# A Helical Minibinder Against a MarR-Type Protein

A phenylalanine, flanked by methionines on a helix near the N terminus, is the landmark of this binding site. The target is an HTH marR-type domain-containing protein, and the binder is a 69-residue minibinder that meets it with two helices. All structures and binding effects here are computed, and would need experiments to confirm them.

Target sequence: MKTICAMRDVFKAMGNFETAFEKMYQITLNEAMILCALKEASEKVTATNLSKQTELSPSHTSKMLRILEEKGLIVRSLGSEDRRQMYFHLTHTGKQRVNELELDKVEIPDLLKPLFK

Starting binder: SPSSSERAALRAELEDLKGDIEYFIEVLEEELREGRGSLSEEEVREIERILERFRLFRKMARARLRALQ

In silico complex, binder last:
């Protein structure tokens, strides 16, 4: 088996896609994962929910949320409950950005295509 | 909407891709453990950079598989 050659090909394909994605949409793939999670949520979403769903650490999740907020793509709000939980929501611009993630504008390497079917 | 056989085929492709990524991660993590005293700082940073990318795509594959359930 040519596992080492396959590993190099996969890494290069991932890097090329990641670079093209970030150039086209001006957000990282991790940031996009958070936005997609917010779009798909049926209930109010906390940072803990997002950390678990995206498999990012709490600190990394908090960093991504600050970046997305600075970009105007999400907003936070306090819950009305005694615990004062912080919830996150897409802004109008954030909803548009998620809907504009049309992968036909970014070349998807063949080996990565199952991620986007 | 996809048929149950189309969904099964896509799930199989995703499991194969995820499996390859997980194997690559394991190989690189072992190299960091075994090469700790012999790898230069530059080599360690390179391997860590590669791992970060593979872990990102592993997360994407896991998320996509959850969505197919």
């Amino acid at each position: 088996m040519k596992t080492i050659c396959a590993m190099r090909d996969v890494f290069k394909a991932m890097g090329n896609f990641e670079t093209a994605f970030e150039k086209m949409y001006q957000i990282t793939l991790n940031e996009a994962m958070i936005l997609c999670a917010l779009k798909e949520a049926s209930e109010k979403v906390t940072a803990t929910n997002l950390s678990k769903q995206t498999e990012l650490s709490p600190s990394h999740t908090s960093k991504m949320l600050r970046i997305l907020e600075e970009k105007g793509l999400i907003v936070r709000s306090l819950g009305s409950e005694d615990r004062r939980q912080m919830y996150f929501h897409l802004t109008h611009t954030g909803k548009q950005r998620v809907n504009e993630l049309e992968l036909d504008k970014v070349e998807i390497p063949d080996l990565l295509k199952p991620l986007f079917k | 909407s996809p048929s149950s056989s189309e969904r099964a085929a896509l799930r199989a492709e995703l499991e194969d891709l995820k499996g390859d990524i997980e194997y690559f991660i394991e190989v690189l993590e072992e190299e960091l453990r075994e090469g700790r005293g012999s790898l230069s700082e530059e080599e360690v940073r390179e391997i860590e950079r590669i791992l970060e990318r593979f872990r990102l795509f592993r997360k994407m594959a896991r998320a996509r598989l959850r969505a197919l359930q």

That landmark, target Phe11, shares a nonpolar surface with Met7, Val10 and Met14, bordered by acidic Glu18. The site also includes the loop around Glu55 and the target's tail, Pro114 to Lys117. Each variant is built from the working design, the best binder so far, and compared with it.

## The target's tail

In what direction, if any, does R64E move predicted binding? Downward. Binder Arg64 hydrogen bonds to the backbone of target Lys117, whereas the glutamate variant has no reliable pose. Glutamate cannot donate such a bond, which may explain the decline. Arg64 stays.

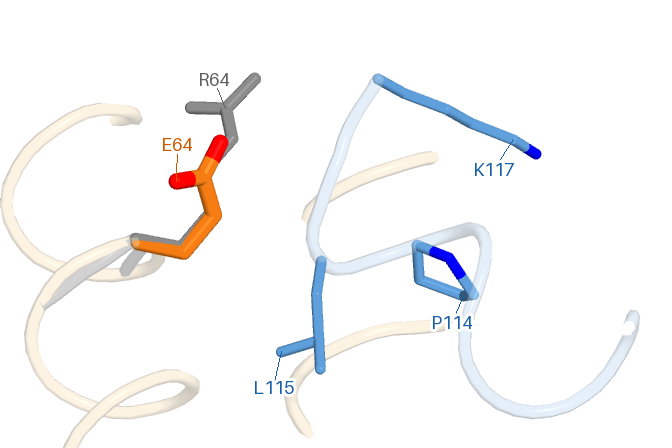
R64E is overlaid on the earlier pose near target Pro114, Leu115 and Lys117, with the old side chain gray, the new one orange and target residues blue. Here and below, any dashes link polar atoms that lie close in one sampled model; some don't hold up in repeat predictions, and the text doesn't count them.

Does combining A61Y with R64E weaken binding? Yes, it is predicted to. Binder Ala61 originally just grazes target Leu115, and Arg64 bonds to the tail's backbone. The variant cannot be placed with confidence and is set aside. Since R64E is unfavorable alone, the tyrosine's effect is unclear.

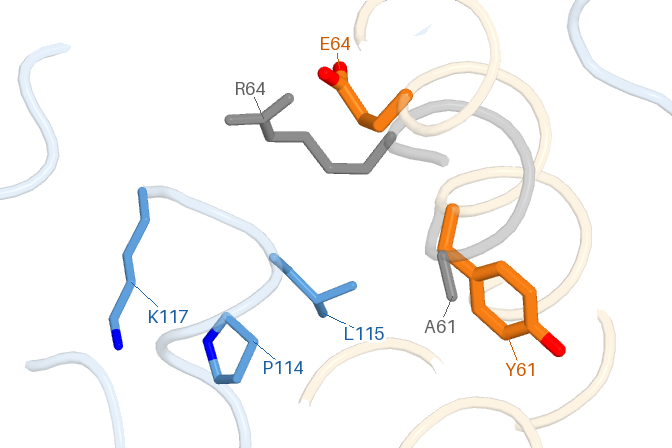
A61Y and R64E are overlaid on the earlier pose near target Pro114, Leu115 and Lys117.

## The nonpolar face around target Phe11

How does I50K compare with the working design? It is predicted to outperform it by a wide margin. Lysine lies against target Phe11 as isoleucine did, plausibly using its carbon chain while its charge stays in water. Elsewhere, binder Lys59 gains contact with target Met33 and a hydrogen bond to the Thr54 backbone, while binder Arg66 loses its salt bridge to target Glu55. These changes do not readily explain so large a gain. I50K is carried forward.

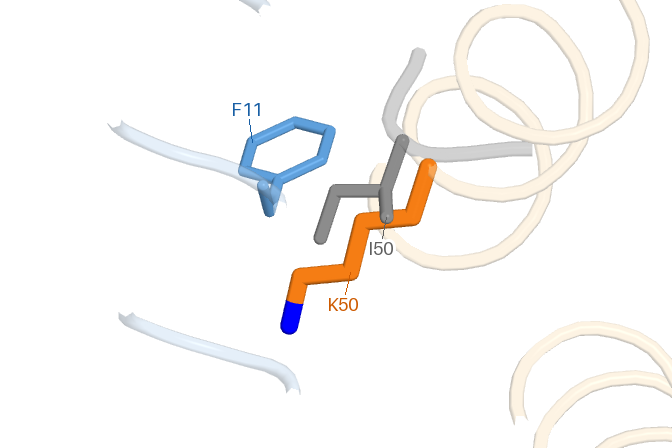
I50K is shown beside target Phe11.

Which way does F57R move predicted binding? Sharply downward. Binder Phe57 nestles among target Met14, Phe17, Leu29, Leu112 and Leu115, while arginine yields no trustworthy pose. Burying a charge among these oily side chains is probably costly, and Phe57 remains.

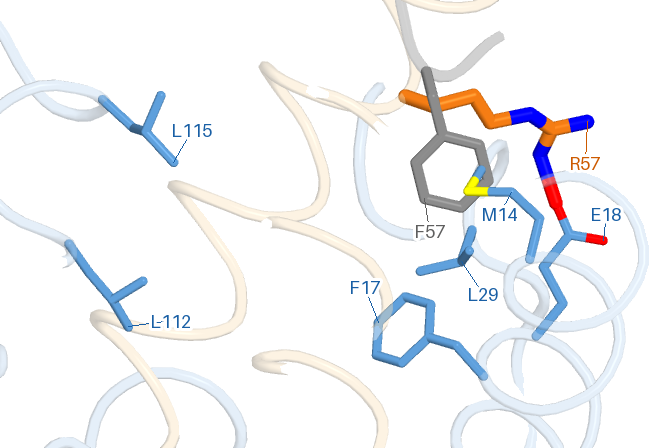
F57R is shown among target Met14, Phe17, Leu29, Leu112 and Leu115.

Do L28F and R62V together weaken binding? Yes, in the prediction they do. Binder Leu28 rests on target Met7, and binder Arg62 forms a salt bridge with target Glu55. Neither replacement holds a steady contact, although binder Glu52 picks up target Leu56 and His60. Either loss could matter, and neither substitution is kept.

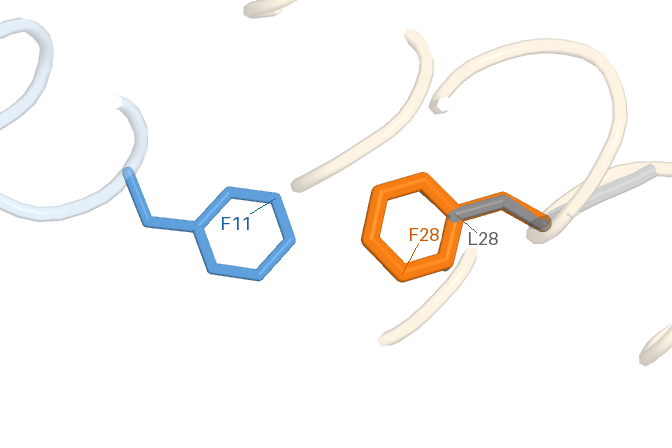
L28F is shown with target Phe11, the old binder overlaid on the new pose.

How does F57M with A61L fare against the working design? It is expected to underperform. Binder Leu61 packs against target Leu115, which alanine only brushed, but binder Met57 reaches just Val10 and Met14 on the target, giving up Phe17, Leu29, Leu112 and Leu115. A flexible chain may fill this pocket less well than a ring, though the pair cannot be separated. Both are dropped.

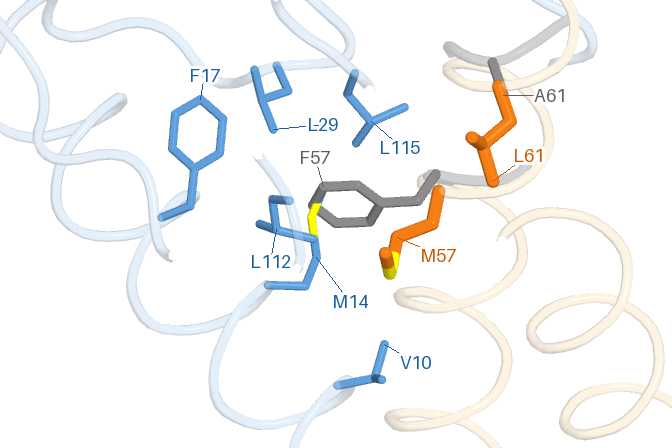
F57M and A61L are shown with target Val10, Met14, Phe17, Leu29, Leu112 and Leu115.

In what direction does L28R shift computed binding? Downward. Arginine only skims target Met7, where leucine sits snugly. Binder Asp20 gains a salt bridge to target Lys2, but a charged side chain seems a poor partner for methionine. Leu28 stays.

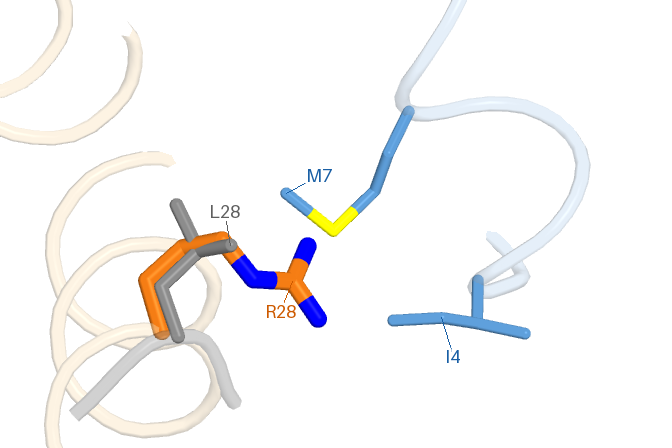
L28R is shown near target Ile4 and Met7.

## Target Glu18 and the edges of the nonpolar face

Does R53N weaken binding? Yes, the predicted loss is large. Binder Arg53 lies along target Phe11, Met14 and Gly15 and ends in a salt bridge with Glu18. Asparagine hydrogen bonds to Glu18 but loses the other contacts, and the whole pose shifts. It probably lacks both the reach and the charge this spot favors, and is not adopted.

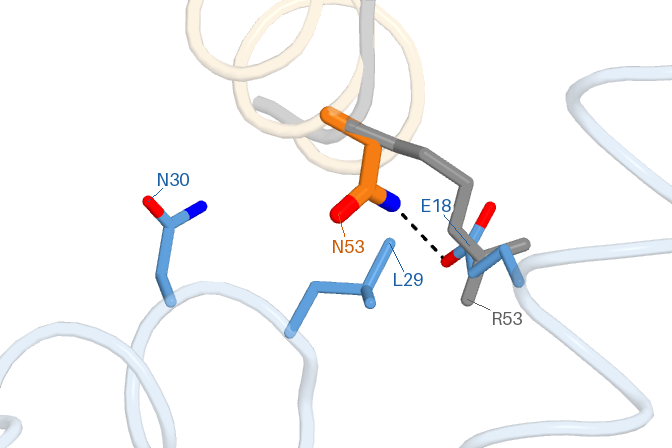
R53N is shown with target Glu18, Leu29 and Asn30, the old binder overlaid on the new pose.

How does V27I with R53Y measure up? It is predicted to fall far short of the working design. Binder position 27 makes only glancing contact with target Met7 either way. Tyr53 touches target Phe11 and Gly15 and hydrogen bonds to Glu18, but the salt bridge and Met14 contact disappear. That makes position 53 the likelier cause, though this pair alone cannot show it. Neither is retained.

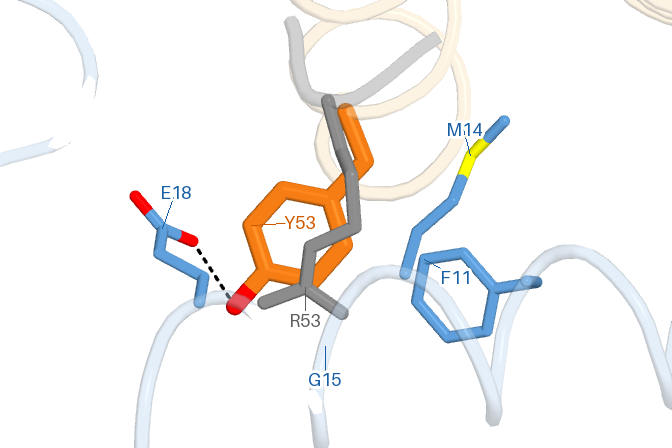
R53Y is shown with target Phe11, Met14, Gly15 and Glu18.

Where do K50E and R64E together take predicted binding? Steeply downward. In the working design, Lys50 leans on target Phe11, and Arg64 engages target Leu115 and the Lys117 backbone. With both charges reversed, no dependable pose emerges. The added negative charge may suit this site poorly, but each substitution's share is unknown. Both are discarded.

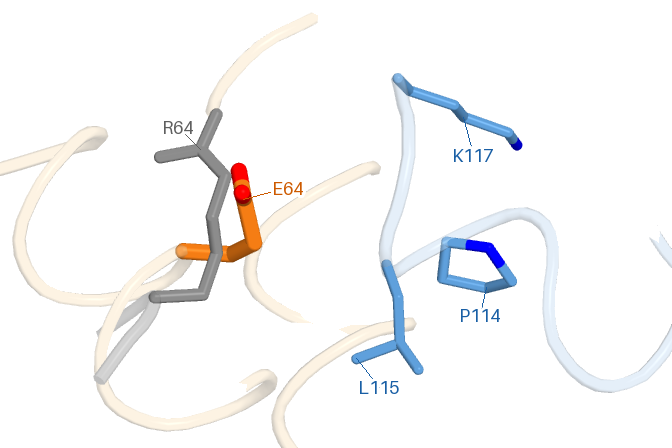
R64E is shown near target Pro114, Leu115 and Lys117.

Does L28M weaken binding? Yes, that is the prediction. Methionine is nonpolar like leucine, yet it hardly reaches target Met7. Phenylalanine and arginine also lose this packing, suggesting that leucine's branched shape matters as well as its oiliness. The binder keeps Leu28.

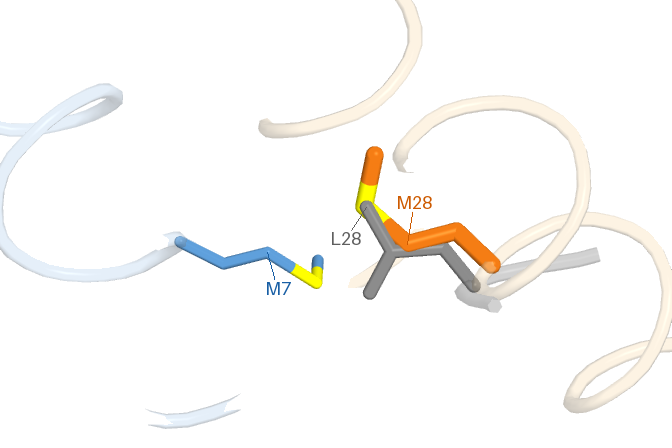
L28M is shown beside target Met7.

How does R53F compare with the working design? It is computed to be far worse. The ring contacts target Phe11, Gly15 and Glu18, but leaves Met14 and offers the glutamate no polar partner. Packing alone apparently cannot replace arginine, which stays.

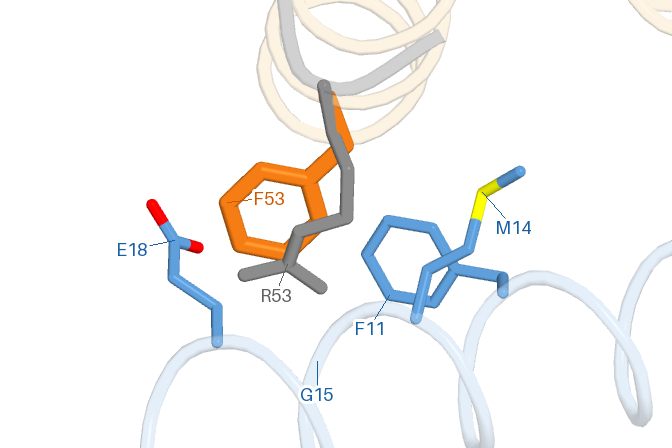
R53F is shown with target Phe11, Met14, Gly15 and Glu18.

Which way does R53Y alone move predicted binding? Far downward, so the earlier drop does not require V27I. Here tyrosine contacts target Met14 and hydrogen bonds to Glu18, without arginine's packing on Phe11 and Gly15. Asparagine, phenylalanine and tyrosine all forfeit the salt bridge, pointing to charge as a likely requirement. Arg53 remains.

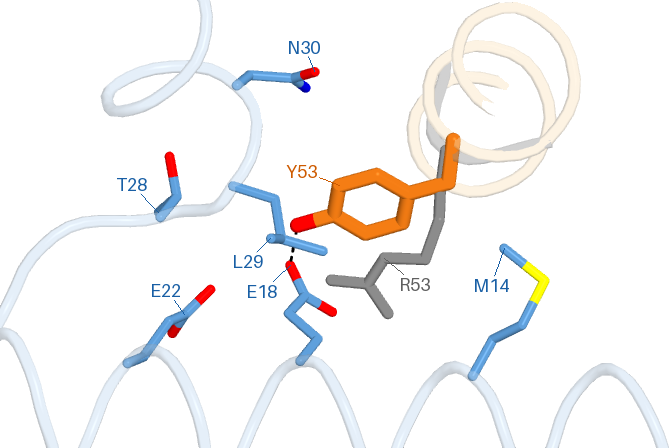
R53Y is shown with target Met14, Glu18 and their neighbors, the old binder overlaid on the new pose.

## The rim, from the tail to the Glu55 loop

Do L10M and L14A together weaken binding? No, they are predicted to strengthen it. The binder's original leucines press on the target's tail, whereas Met10 only grazes target Lys117 and Ala14 only grazes Pro114. Binder Leu17 gains target Pro114, Asp20 bonds to the target's Lys2 backbone, and Phe57 trades target Leu112 and Leu115 for Glu18. Less bulk may let the helices settle differently, but the contacts give no clear explanation. Both substitutions enter the working design, with neither credited alone.

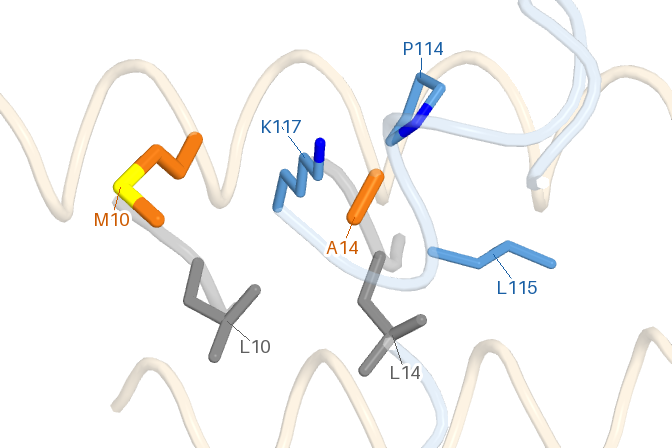
L10M and L14A are shown with target Pro114, Leu115 and Lys117.

How does E52R with F54Y fare? It is predicted to roughly match the working design. Binder Glu52 lightly touches target His60, while arginine finds no lasting partner. Tyr54 preserves phenylalanine's packing on target Met7, Phe11 and Met14 and adds a hydrogen bond to the Met7 backbone, but binder Asp20 loses its bond to target Lys2. The effects may be small or may cancel, and the working design is unchanged.

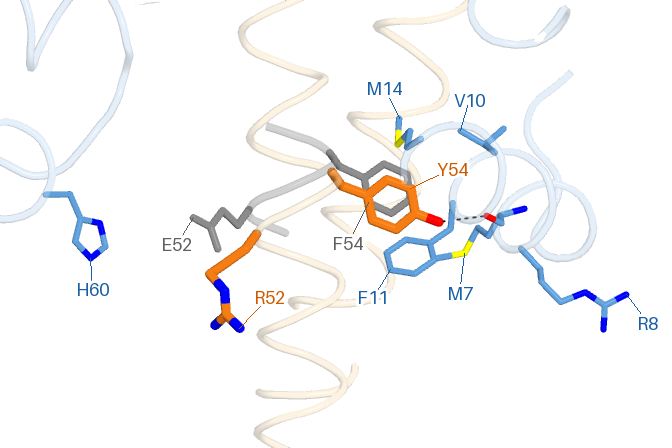
E52R and F54Y are shown with target Met7, Phe11, Met14 and His60.

In what direction does R64E move predicted binding in this updated design? Strongly downward. Binder Arg64 now hydrogen bonds to the backbones of target Pro114 and Lys117. Glutamate still rests against target Leu115 and Phe116 but makes neither bond, supporting the inference that the tail favors a positively charged hydrogen bond donor. Arg64 is kept.

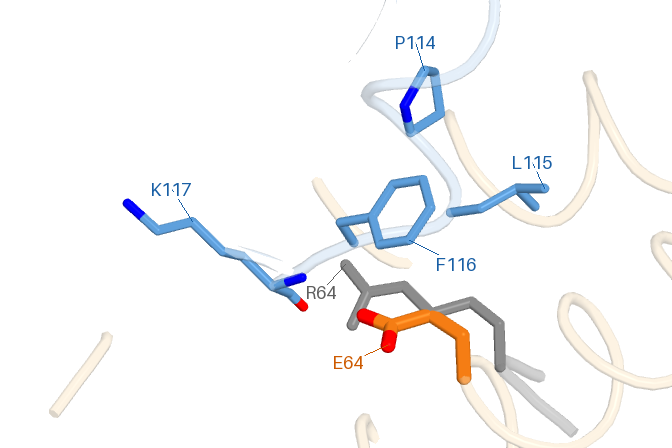
R64E is shown with target Pro114, Leu115, Phe116 and Lys117.

Does K59I weaken binding? No, modelled binding improves. Isoleucine gives up lysine's hydrogen bonds to target Asn30 and the Thr54 backbone while still packing against Met33, Thr54 and Glu55. Binder Glu52 gains contacts with target Leu56 and His60, and binder Arg55 with target Glu55, though Arg64 lets go of target Lys117. A nonpolar side chain may be cheaper to bury here than a charged one. K59I is carried forward.

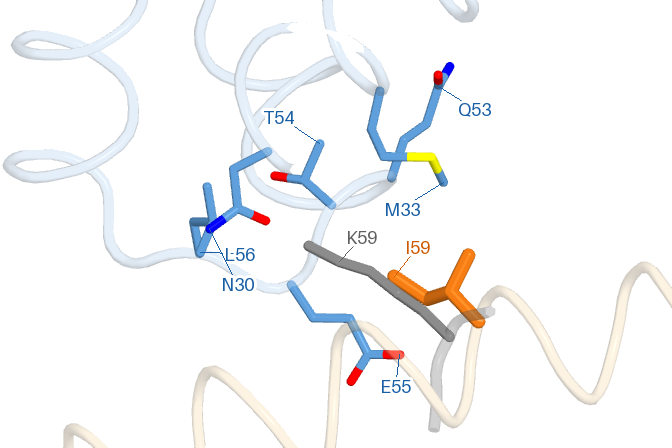
K59I is shown with target Asn30, Met33, Thr54 and Glu55.

## The whole interface

The best design combines L10M, L14A, I50K and K59I. It has a confidently modelled interface and is predicted to bind far better than the starting binder.

Final binder: SPSSSERAAMRAEAEDLKGDIEYFIEVLEEELREGRGSLSEEEVREIERKLERFRLFRIMARARLRALQ

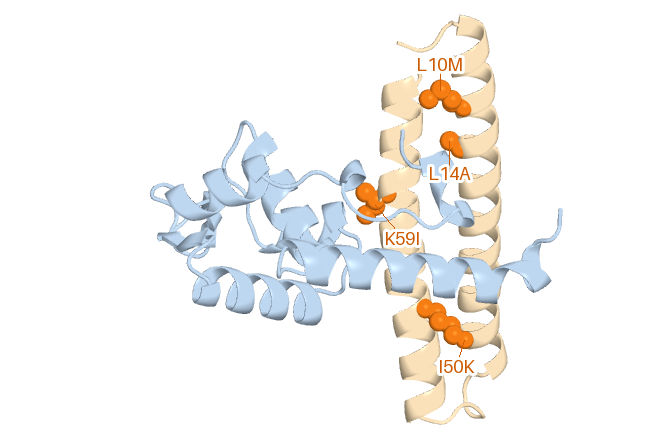
The final complex is shown with the target pale blue, the binder pale orange and the side chains that differ from the start as orange spheres.

The predictions favor a nonpolar center of well-fitted side chains. Binder Phe57 supplies a ring for target Met14, Phe17 and Leu29, Phe54 covers target Met7, Phe11 and Met14, and Leu28 suits target Met7. Binder Ile21 and Phe24 extend this surface, although no variant tests them.

Around that center, the predictions favor positive charge at particular binder positions: Arg53 for target Glu18, Arg64 for the tail's backbone, and Lys50 beside target Phe11. Binder Arg62 pairs with target Glu55, but its separate value is unknown. Position 59 does better with isoleucine than lysine, and Met10 with Ala14 is preferred to the leucine pair.

The changes they disfavor are neutral replacements for Arg53, glutamate at 64, a charge at 57 and departures from leucine at 28. Extra contacts alone are no guarantee of better predicted binding, so each side chain should be judged by how its shape and charge suit its own patch of the target.